Researcher: An arginine on one of the target's helices meets several nanobody residues at once. The target is a Rachicladosporium protein containing a translation elongation factor IF5A C-terminal domain.

Target sequence: MADEAQPVDRKRELQLSTLKDDGTLVLLNPDGSTYDDLKLPDNDTGKRIKKLYDLGHIFNVVVQTDDNGKDEVVDVVGTS

Starting nanobody, numbered sequentially rather than by an antibody scheme: QVQLVESGGGLVQAGGSLRLSCAASGITSLIYAEAWYRQDPGKQRALVARIDFEGNTDYDDSVKGRFTISRDNAKNTVHLQMNSLKPEDTAVYYCNAELFLSGEQYWGQGTQVTVSS

Computed backbone of the complex, before any changes:
Amino acid sequence: MADEAQPVDRKRELQLSTLKDDGTLVLLNPDGSTYDDLKLPDNDTGKRIKKLYDLGHIFNVVVQTDDNGKDEVVDVVGTS
Amino acid sequence: QVQLVESGGGLVQAGGSLRLSCAASGITSLIYAEAWYRQDPGKQRALVARIDFEGNTDYDDSVKGRFTISRDNAKNTVHLQMNSLKPEDTAVYYCNAELFLSGEQYWGQGTQVTVSS
Repeated sequence: MADEAQPVDRKRELQLSTLKDDGTLVLLNPDGSTYDDLKLPDNDTGKRIKKLYDLGHIFNVVVQTDDNGKDEVVDVVGTS
Repeated sequence: QVQLVESGGGLVQAGGSLRLSCAASGITSLIYAEAWYRQDPGKQRALVARIDFEGNTDYDDSVKGRFTISRDNAKNTVHLQMNSLKPEDTAVYYCNAELFLSGEQYWGQGTQVTVSS
């Protein structure tokens, strides 16, 4: 069946608009709406995001959705 | 174009020292971390020493107290001081630069270190 043979986790690249003082990541969806459910992760990815943001760089955050629909930040990439 | 060029490898007797150097050129993006890896025939490269952009260091247990990684930001160079060398330290050593954007890494061509009894 399709649900057995199907791809694993889904990833999407969302541009970081704002990193709030409480660690909230304000991400931009392709339609221009905001997605702010996620926090800066406490790991190497989070360190990269924080430093790039503080320096004023524009970049995308990679959000991965697991099989249960839970989102997490897994990477940081360029916008091109 | 980014290039990493290692130097300082060679043949040394057990108990001796070597200082590996890695000169980076052509870097236009921020470096997150620099590291030295070793590779034995038929095996994957293994981390020996790493220094991140904040200056935090990490070492494989087998080299702690004997090897020191350091960075000279003015010369854009990273070093591995290898003291009290043992025959089991014999390997090809690779310099690695890891950028802030994921998946962006650069490697040198490697330098042979041979420690004789």

What surrounds that arginine?

Modeller: It is Arg48, in a helical patch with Asp44, Lys47, Lys51 and Leu52. Nearby lies a target strand carrying Asp75, Val76 and Val77. The nanobody's CDR1 and CDR2 loops face the helix, while CDR3 reaches both. All structures, and all verdicts on whether a swap helps, hurts or leaves binding alone, are computed rather than measured. Each step is compared with the template, the best design so far.

Researcher: What does Arg50Lys/Phe100Tyr do?

Modeller: Arg50 in CDR2 sits near the like charge of target Arg48, and Phe100 in CDR3 rests against target Arg48, Lys51 and Leu52. The variant ranks worse and has no reliable pose. The added hydroxyl may suit that greasy contact poorly, but either swap could be responsible.

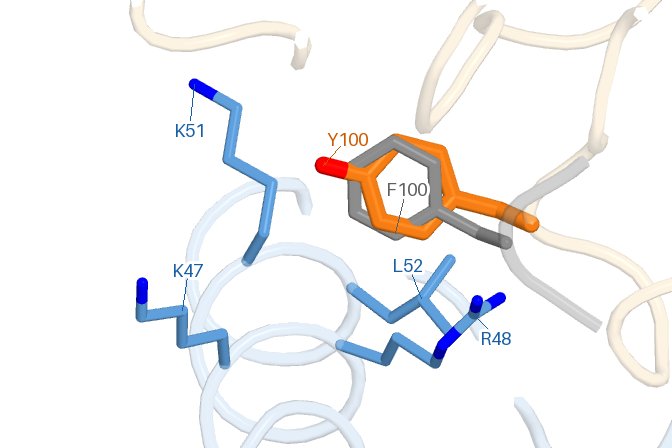
Phe100Tyr overlaid on the template's pose near target Arg48, Lys51 and Leu52, with the old side chain gray, the new one orange and target residues blue. The close-ups each come from a single predicted structure, whose polar contacts are dashed; the discussion ignores those that don't recur across predictions.

Researcher: And Leu101Tyr?

Modeller: Leu101 in CDR3 lies against target Val76, Val77 and Gly78. The swap is predicted to stabilize the complex and enters the template. Tyrosine keeps those contacts and also reaches target Leu52 and Phe59, so the larger ring probably bridges the hydrophobic surfaces of helix and strand.

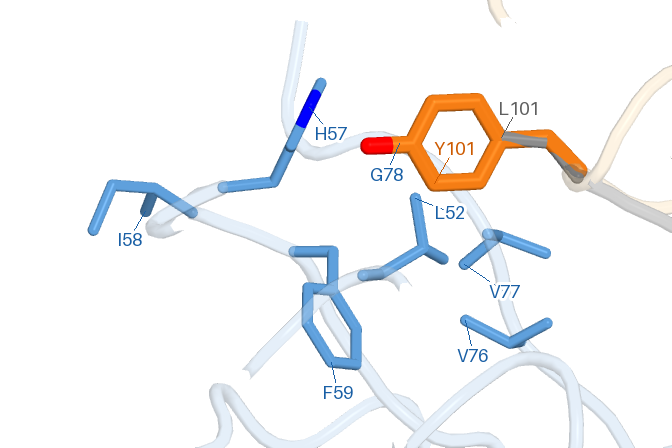
Leu101Tyr with target Leu52, Phe59, Val76, Val77 and Gly78.

Researcher: How about Phe53Asp/Glu98Gly/Ser102Trp?

Modeller: Phe53 in CDR2 leans on target Lys51. In CDR3, Glu98 forms a salt bridge with target Arg48, while Ser102 hydrogen-bonds to target Asp75 and pairs backbones with Val76. Predicted binding is much weaker, and no dependable pose emerges. Losing a ring and a salt bridge together plausibly loosens the hold on the helix.

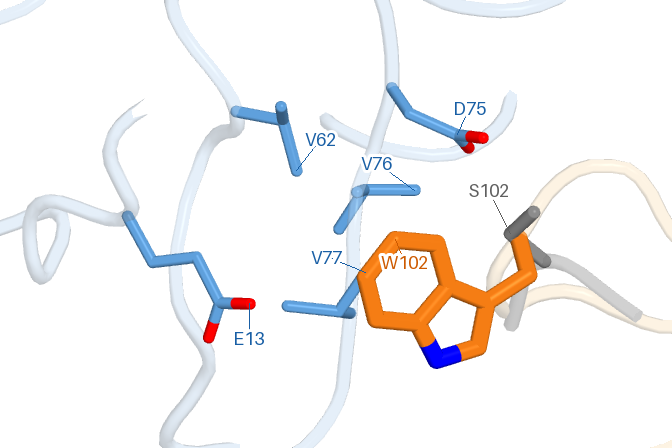
Ser102Trp with target Glu13, Asp75, Val76 and Val77.

Researcher: What about Tyr32Asp/Tyr101Leu?

Modeller: Tyr32 in CDR1 hydrogen-bonds to target Asp44 and lies against Asp44, Lys47 and Arg48, while Tyr101 spans helix and strand. The pair ranks far worse, with its placement uncertain. Leucine undoes the earlier gain, and aspartate would bring a negative charge toward target Asp44.

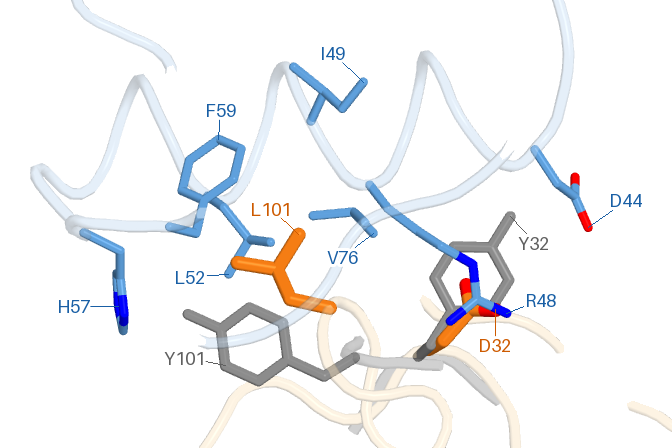
Tyr101Leu and Tyr32Asp overlaid on the template's pose near target Asp44, Arg48, Leu52 and Val76.

Researcher: Take Tyr32Phe/Phe53Ile next.

Modeller: Both original rings touch the target helix, Tyr32 around Asp44 and Phe53 at Lys51. The change is computed to be strongly unfavorable, and the pose is unresolved. One swap removes a hydroxyl and the other trades a flat ring for a branched chain; this step cannot separate their effects.

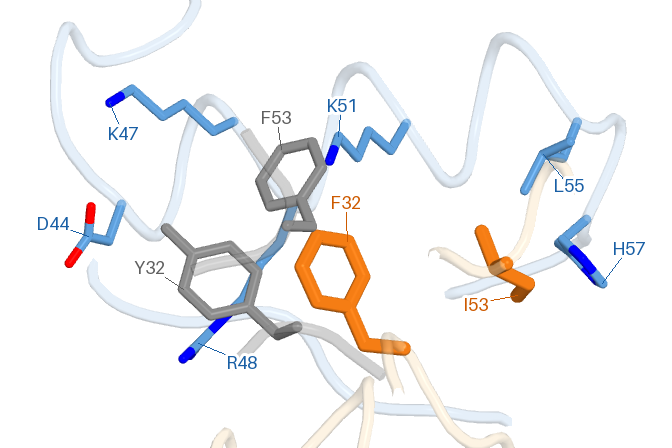
Tyr32Phe and Phe53Ile with target Asp44, Lys47, Arg48 and Lys51.

Researcher: What happens with Asn56Gly/Tyr101Arg/Ser102Gly?

Modeller: Asn56 in CDR2 only grazes target Lys47, whereas Tyr101 and Ser102 hold the strand. These swaps are predicted to destabilize the complex greatly, leaving no trustworthy pose. Arginine would put a charge on a hydrophobic patch, and glycine may slacken the backbone that pairs with target Val76.

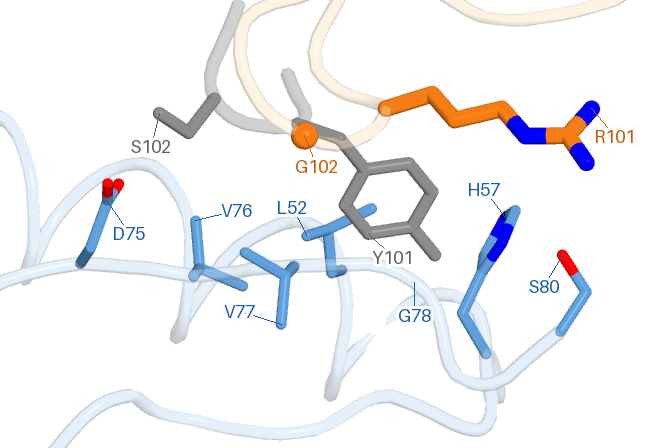
Tyr101Arg and Ser102Gly overlaid on the template's pose near target Leu52, Asp75, Val76 and Val77.

Researcher: And Tyr32His/Phe100Asp?

Modeller: Tyr32 and Phe100 both press on target Arg48. The variant ranks far worse and cannot be placed with confidence. Aspartate might seem a match for a basic helix, but it cannot cover Leu52 and the nonpolar stems of Arg48 and Lys51 as a ring does. The more polar histidine may add to the cost.

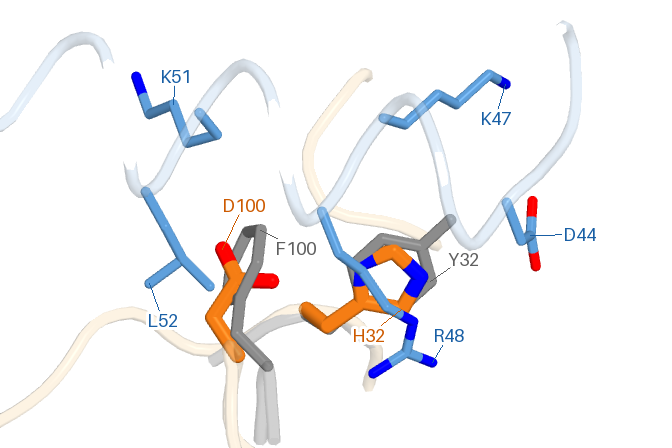
Phe100Asp and Tyr32His overlaid on the template's pose near target Asp44, Arg48, Lys51 and Leu52.

Researcher: What does Ser102Arg do alone?

Modeller: Ser102 has its hydrogen bond to target Asp75 and its backbone pairing with Val76. With the swap, predicted binding is weaker. Arginine keeps the pairing, bridges to target Glu13 and touches Val77, and binder Arg50 no longer sits by target Arg48. The Asp75 hydrogen bond goes, but otherwise the contacts do little to explain the decline.

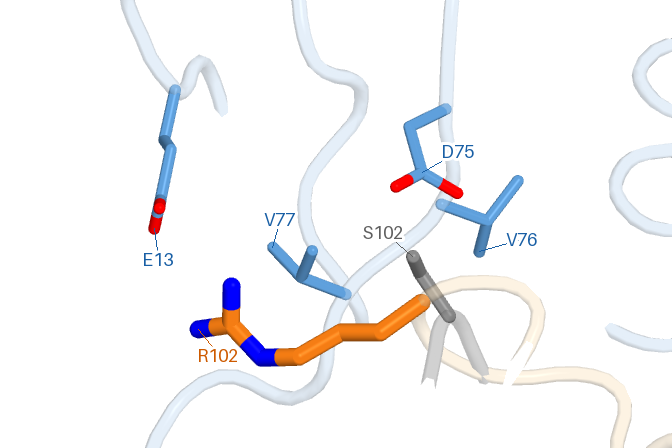
Ser102Arg with target Glu13, Asp75, Val76 and Val77.

Researcher: How does Leu30Gln/Phe53Arg fare?

Modeller: Leu30 in CDR1 brushes target Leu55, and Phe53 rests on target Lys51. The pair is computed to be very unfavorable, with no convincing pose. Both swaps give up hydrophobic surface, and arginine could be repelled by the target's Lys47 and Lys51.

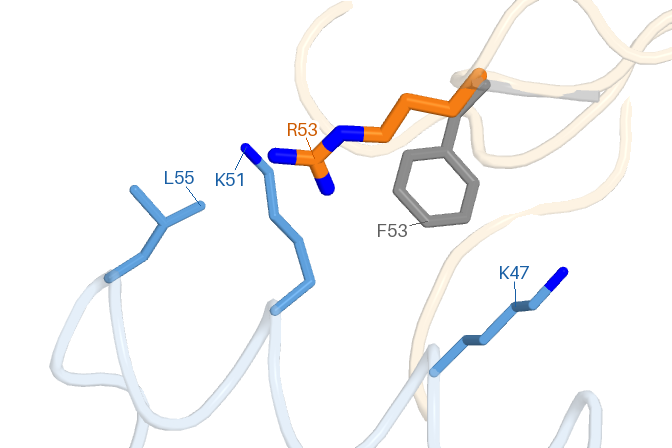
Phe53Arg overlaid on the template's pose near target Lys47, Lys51 and Leu55.

Researcher: What about Leu99Gly/Ser102Arg?

Modeller: Leu99 in CDR3 hydrogen-bonds to target Arg48 through its backbone, and Ser102 binds target Asp75 and Val76. This combination ranks far better and becomes the template. Gly99 keeps the backbone bond. Arg102 bridges to target Glu13, lies along Asp75 and Val77 and still pairs with Val76, although binder Tyr101 leaves target Phe59. Since Ser102Arg alone ranks worse, glycine makes the difference in this setting, perhaps by letting the loop settle without strain.

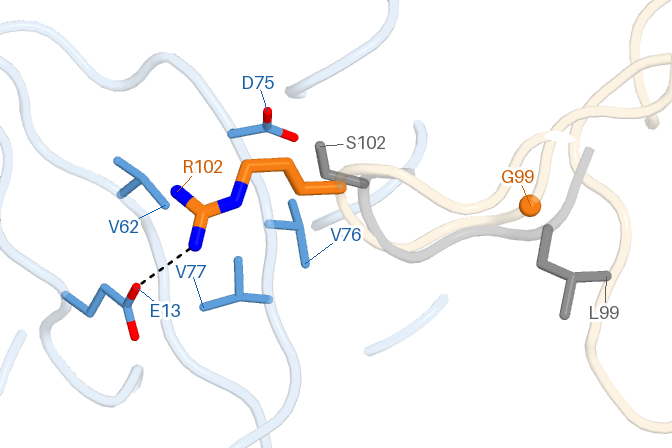
Ser102Arg and Leu99Gly with target Glu13, Asp75, Val76 and Val77.

Researcher: Next, Tyr32Phe/Asn56Ser/Gln105Asp.

Modeller: Tyr32 offers its hydroxyl to target Asp44, Asn56 skims target Lys47, and Gln105 in CDR3 has no lasting contact. Predicted binding is stronger, so all three swaps carry forward. Phe32 still covers target Asp44, Lys47 and Arg48, while Ser56 and Asp105 make no consistent contact. Binder Phe53 now reaches target Lys47, and binder Asp52 approaches the like charge of target Asp44. No swap can be credited alone, but the hydroxyl appears dispensable here, which casts suspicion on Phe53Ile in the earlier pair.

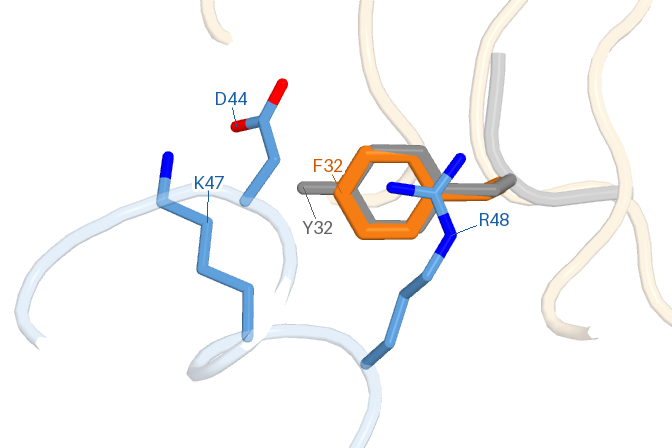
Tyr32Phe with target Asp44, Lys47 and Arg48.

Researcher: And Phe32Ile/Gly99Ser/Arg102Glu?

Modeller: Phe32 covers the helix, Gly99 bonds to target Arg48, and Arg102 bridges to target Glu13. The set is predicted to destabilize the complex severely, and its pose is uncertain. Glutamate would face the acidic Glu13 and Asp75 of the target, though losing the ring or the glycine may also matter.

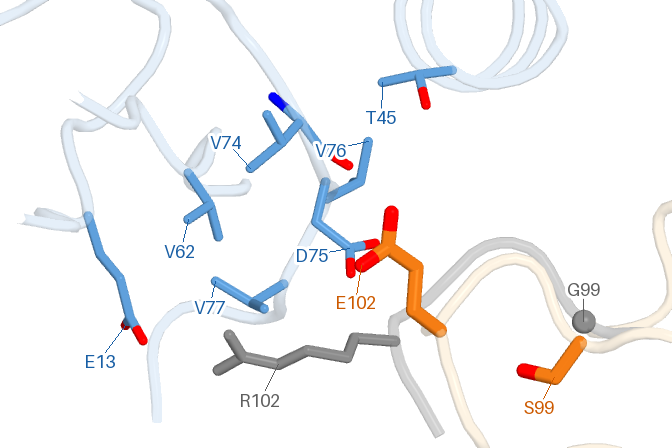
Arg102Glu and Gly99Ser overlaid on the template's pose near target Glu13, Asp75, Val76 and Val77.

Researcher: What comes of Leu30Phe/Asp52Ser/Tyr101Glu?

Modeller: Leu30 lightly touches target Leu52, Leu55 and His57. Asp52 in CDR2 bridges to target Lys47 while sitting near Asp44, and Tyr101 covers target Leu52 and the strand. The variant ranks far worse. The nanobody shifts: Phe30 meets target Lys51 and Leu55, Ser52 loses contact, and Glu101 hydrogen-bonds to target Ser80. Binder Phe32 slides off target Asp44 and Lys47 toward Leu52, and binder Arg50 loses a salt bridge to target Asp44. Glutamate probably cannot replace the ring's hydrophobic hold.

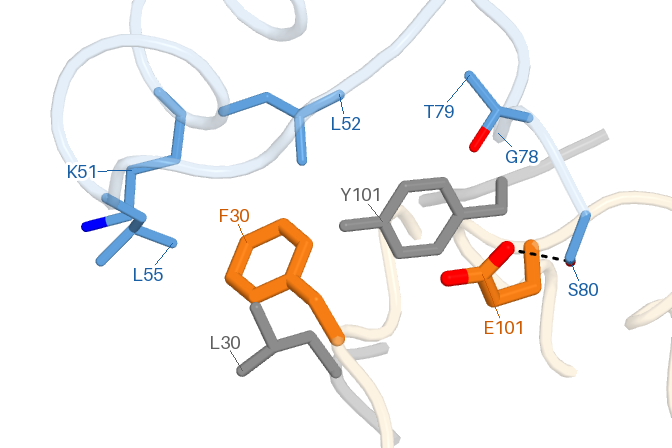
Tyr101Glu and Leu30Phe, with the old binder laid onto the new pose, near target Lys51, Leu55 and Ser80.

Researcher: How about Glu34Met/Phe100Leu/Tyr101Leu?

Modeller: Glu34 in CDR1 has no regular target contact, while Phe100 and Tyr101 flank target Leu52. The result is computed to be highly unfavorable. Yet both leucines touch the same residues as the rings, Met34 stays clear, and only binder Phe53's contact with target Lys47 disappears. The contacts explain little; leucine may fill the space less fully.

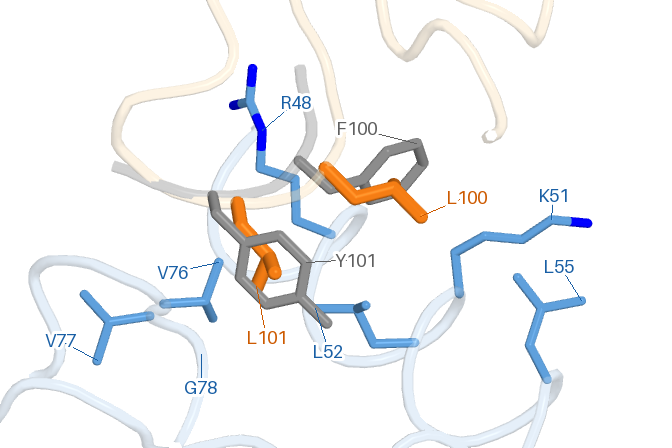
Tyr101Leu and Phe100Leu with target Arg48, Lys51, Leu52 and Val76.

Researcher: Consider Phe53Tyr/Gly99Ile/Tyr101Phe.

Modeller: Phe53 lies on target Lys47 and Lys51, Gly99 bonds to target Arg48, and Tyr101 links helix and strand. Predicted binding is far weaker. Tyr53 hydrogen-bonds to the target's Lys47 backbone, and Phe101 keeps the tyrosine's contacts and adds target Phe59, but Ile99 merely grazes target Arg48. Binder Arg102 leaves target Glu13 and Val77 and nears the like-charged Arg48. A bulky branched residue at 99 may distort the loop, though it is not isolated here.

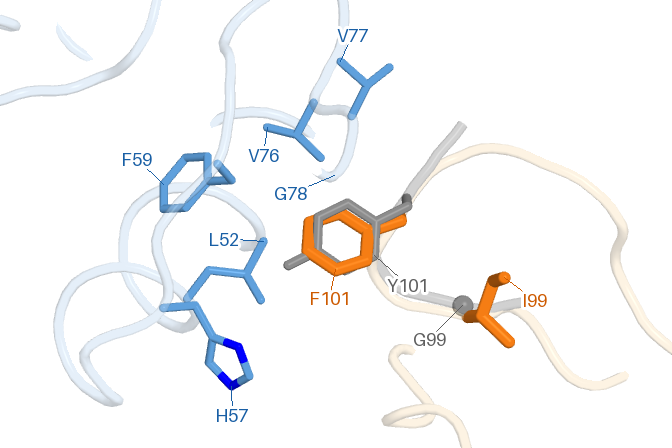
Tyr101Phe and Gly99Ile with target Leu52, Phe59, Val76 and Val77.

Researcher: What does Phe53Lys/Glu98Leu/Phe100Thr do?

Modeller: Phe53 covers the target's Lys47 and Lys51, Glu98 pairs with its Arg48, and Phe100 rests on its Arg48, Lys51 and Leu52. The variant ranks much worse, without a credible pose. Stripping away rings and an acid while adding lysine probably leaves little to complement this basic helix.

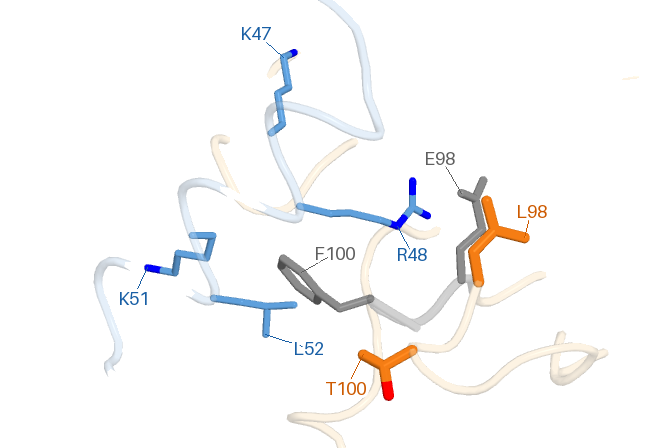
Phe100Thr and Glu98Leu overlaid on the template's pose near target Arg48, Lys51 and Leu52.

Researcher: And Arg102Tyr?

Modeller: Arg102 reaches target Glu13 and lies along Asp75 and Val77. The swap is predicted to destabilize the complex. Tyrosine still touches target Asp75 and pairs backbones with Val76, but loses the salt bridge and the Val77 contact. With glycine at 99, this position seems to benefit from a long, positive side chain.

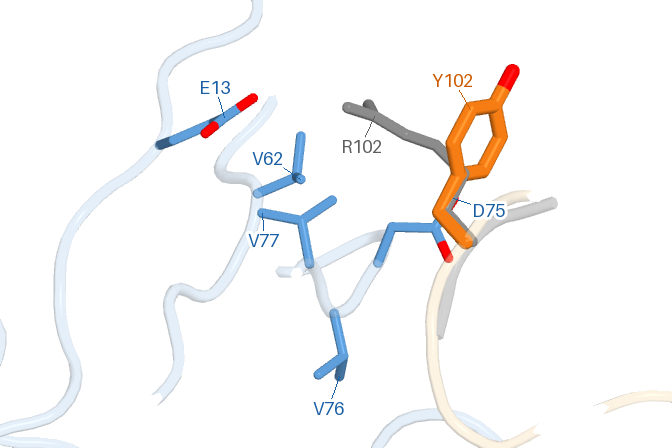
Arg102Tyr with target Glu13, Asp75, Val76 and Val77.

Researcher: What about Phe32Asn/Glu98Asp/Arg102Trp?

Modeller: Phe32 and Glu98 both engage target Arg48, and Arg102 engages target Glu13. Predicted binding is much weaker, and the placement is unreliable. Asparagine lacks the ring, the shorter aspartate may not reach Arg48, and tryptophan cannot form a salt bridge. Any of these could contribute.

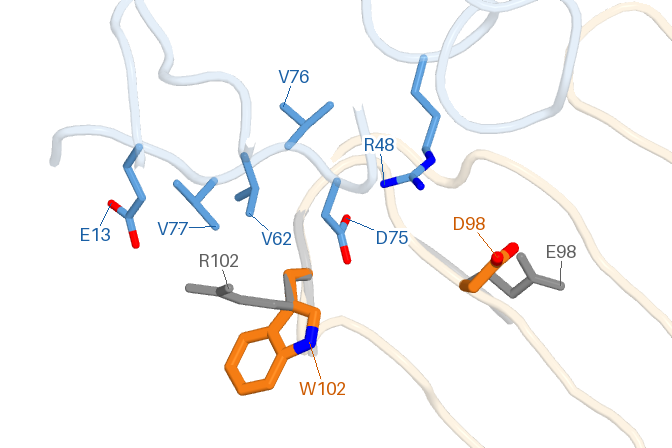
Arg102Trp and Glu98Asp with target Glu13, Arg48, Asp75 and Val76.

Researcher: How does Phe100Ile fare?

Modeller: Phe100 lies against target Arg48, Lys51 and Leu52, with a backbone hydrogen bond to Arg48. The swap is computed to be strongly unfavorable. Isoleucine keeps those contacts, but binder Arg102 switches its salt bridge from target Glu13 to Asp75 and loses both Val77 and the backbone pairing with Val76. The ring therefore seems to help position the rest of CDR3.

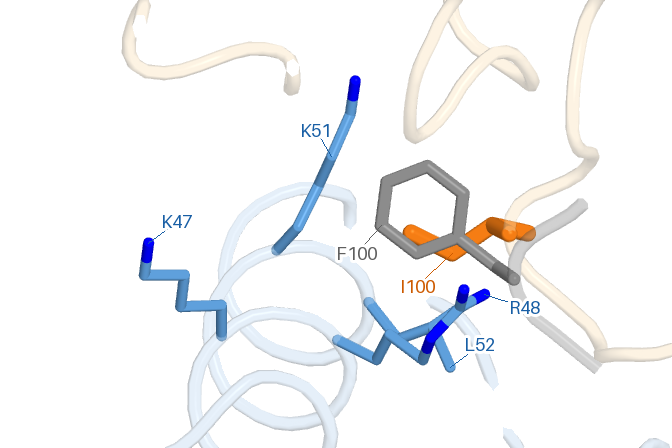
Phe100Ile with target Lys47, Arg48, Lys51 and Leu52.

Researcher: Which design comes out best overall?

Modeller: The one carrying Tyr32Phe/Asn56Ser/Leu99Gly/Tyr101 in place of Leu101, plus Ser102Arg/Gln105Asp. It ranks far better than the start, and its predicted interface is confident.

Final sequence: QVQLVESGGGLVQAGGSLRLSCAASGITSLIFAEAWYRQDPGKQRALVARIDFEGSTDYDDSVKGRFTISRDNAKNTVHLQMNSLKPEDTAVYYCNAEGFYRGEDYWGQGTQVTVSS

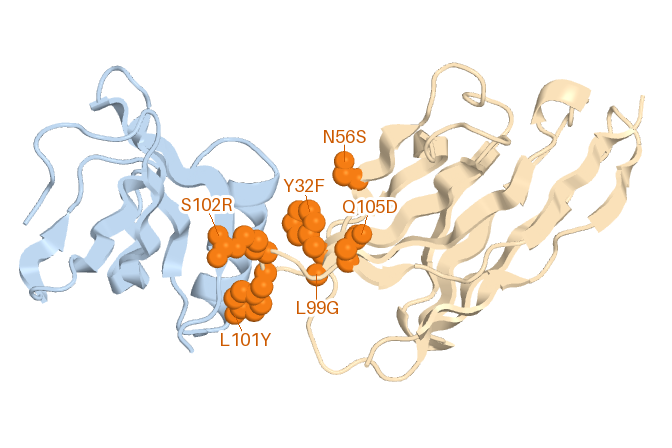
The final complex, with the target pale blue, the binder pale orange and side chains that differ from the start as orange spheres.

Researcher: So what does this target want from a binder?

Modeller: The predictions favor aromatic rings laid over its helix, with complementary charges around them. On the binder, Phe32, Phe53 and Phe100 cover the stems of target Lys47, Arg48 and Lys51, and Tyr101 links target Leu52 to the strand. Binder Glu98 pairs with target Arg48, binder Asp52 and Glu54 with target Lys47, and binder Arg50 with target Asp44. In CDR3, the predictions favor Gly99 together with Arg102, which reaches target Glu13 while its backbone pairs with Val76.

They disfavor replacing the rings with charged or aliphatic side chains, adding positive charge at 53 or negative charge at 102, and putting bulk at 99. The evidence is firmest at 100, 101 and 102, where single swaps isolate the effect; the rest is inferred from combined swaps and modelled contacts.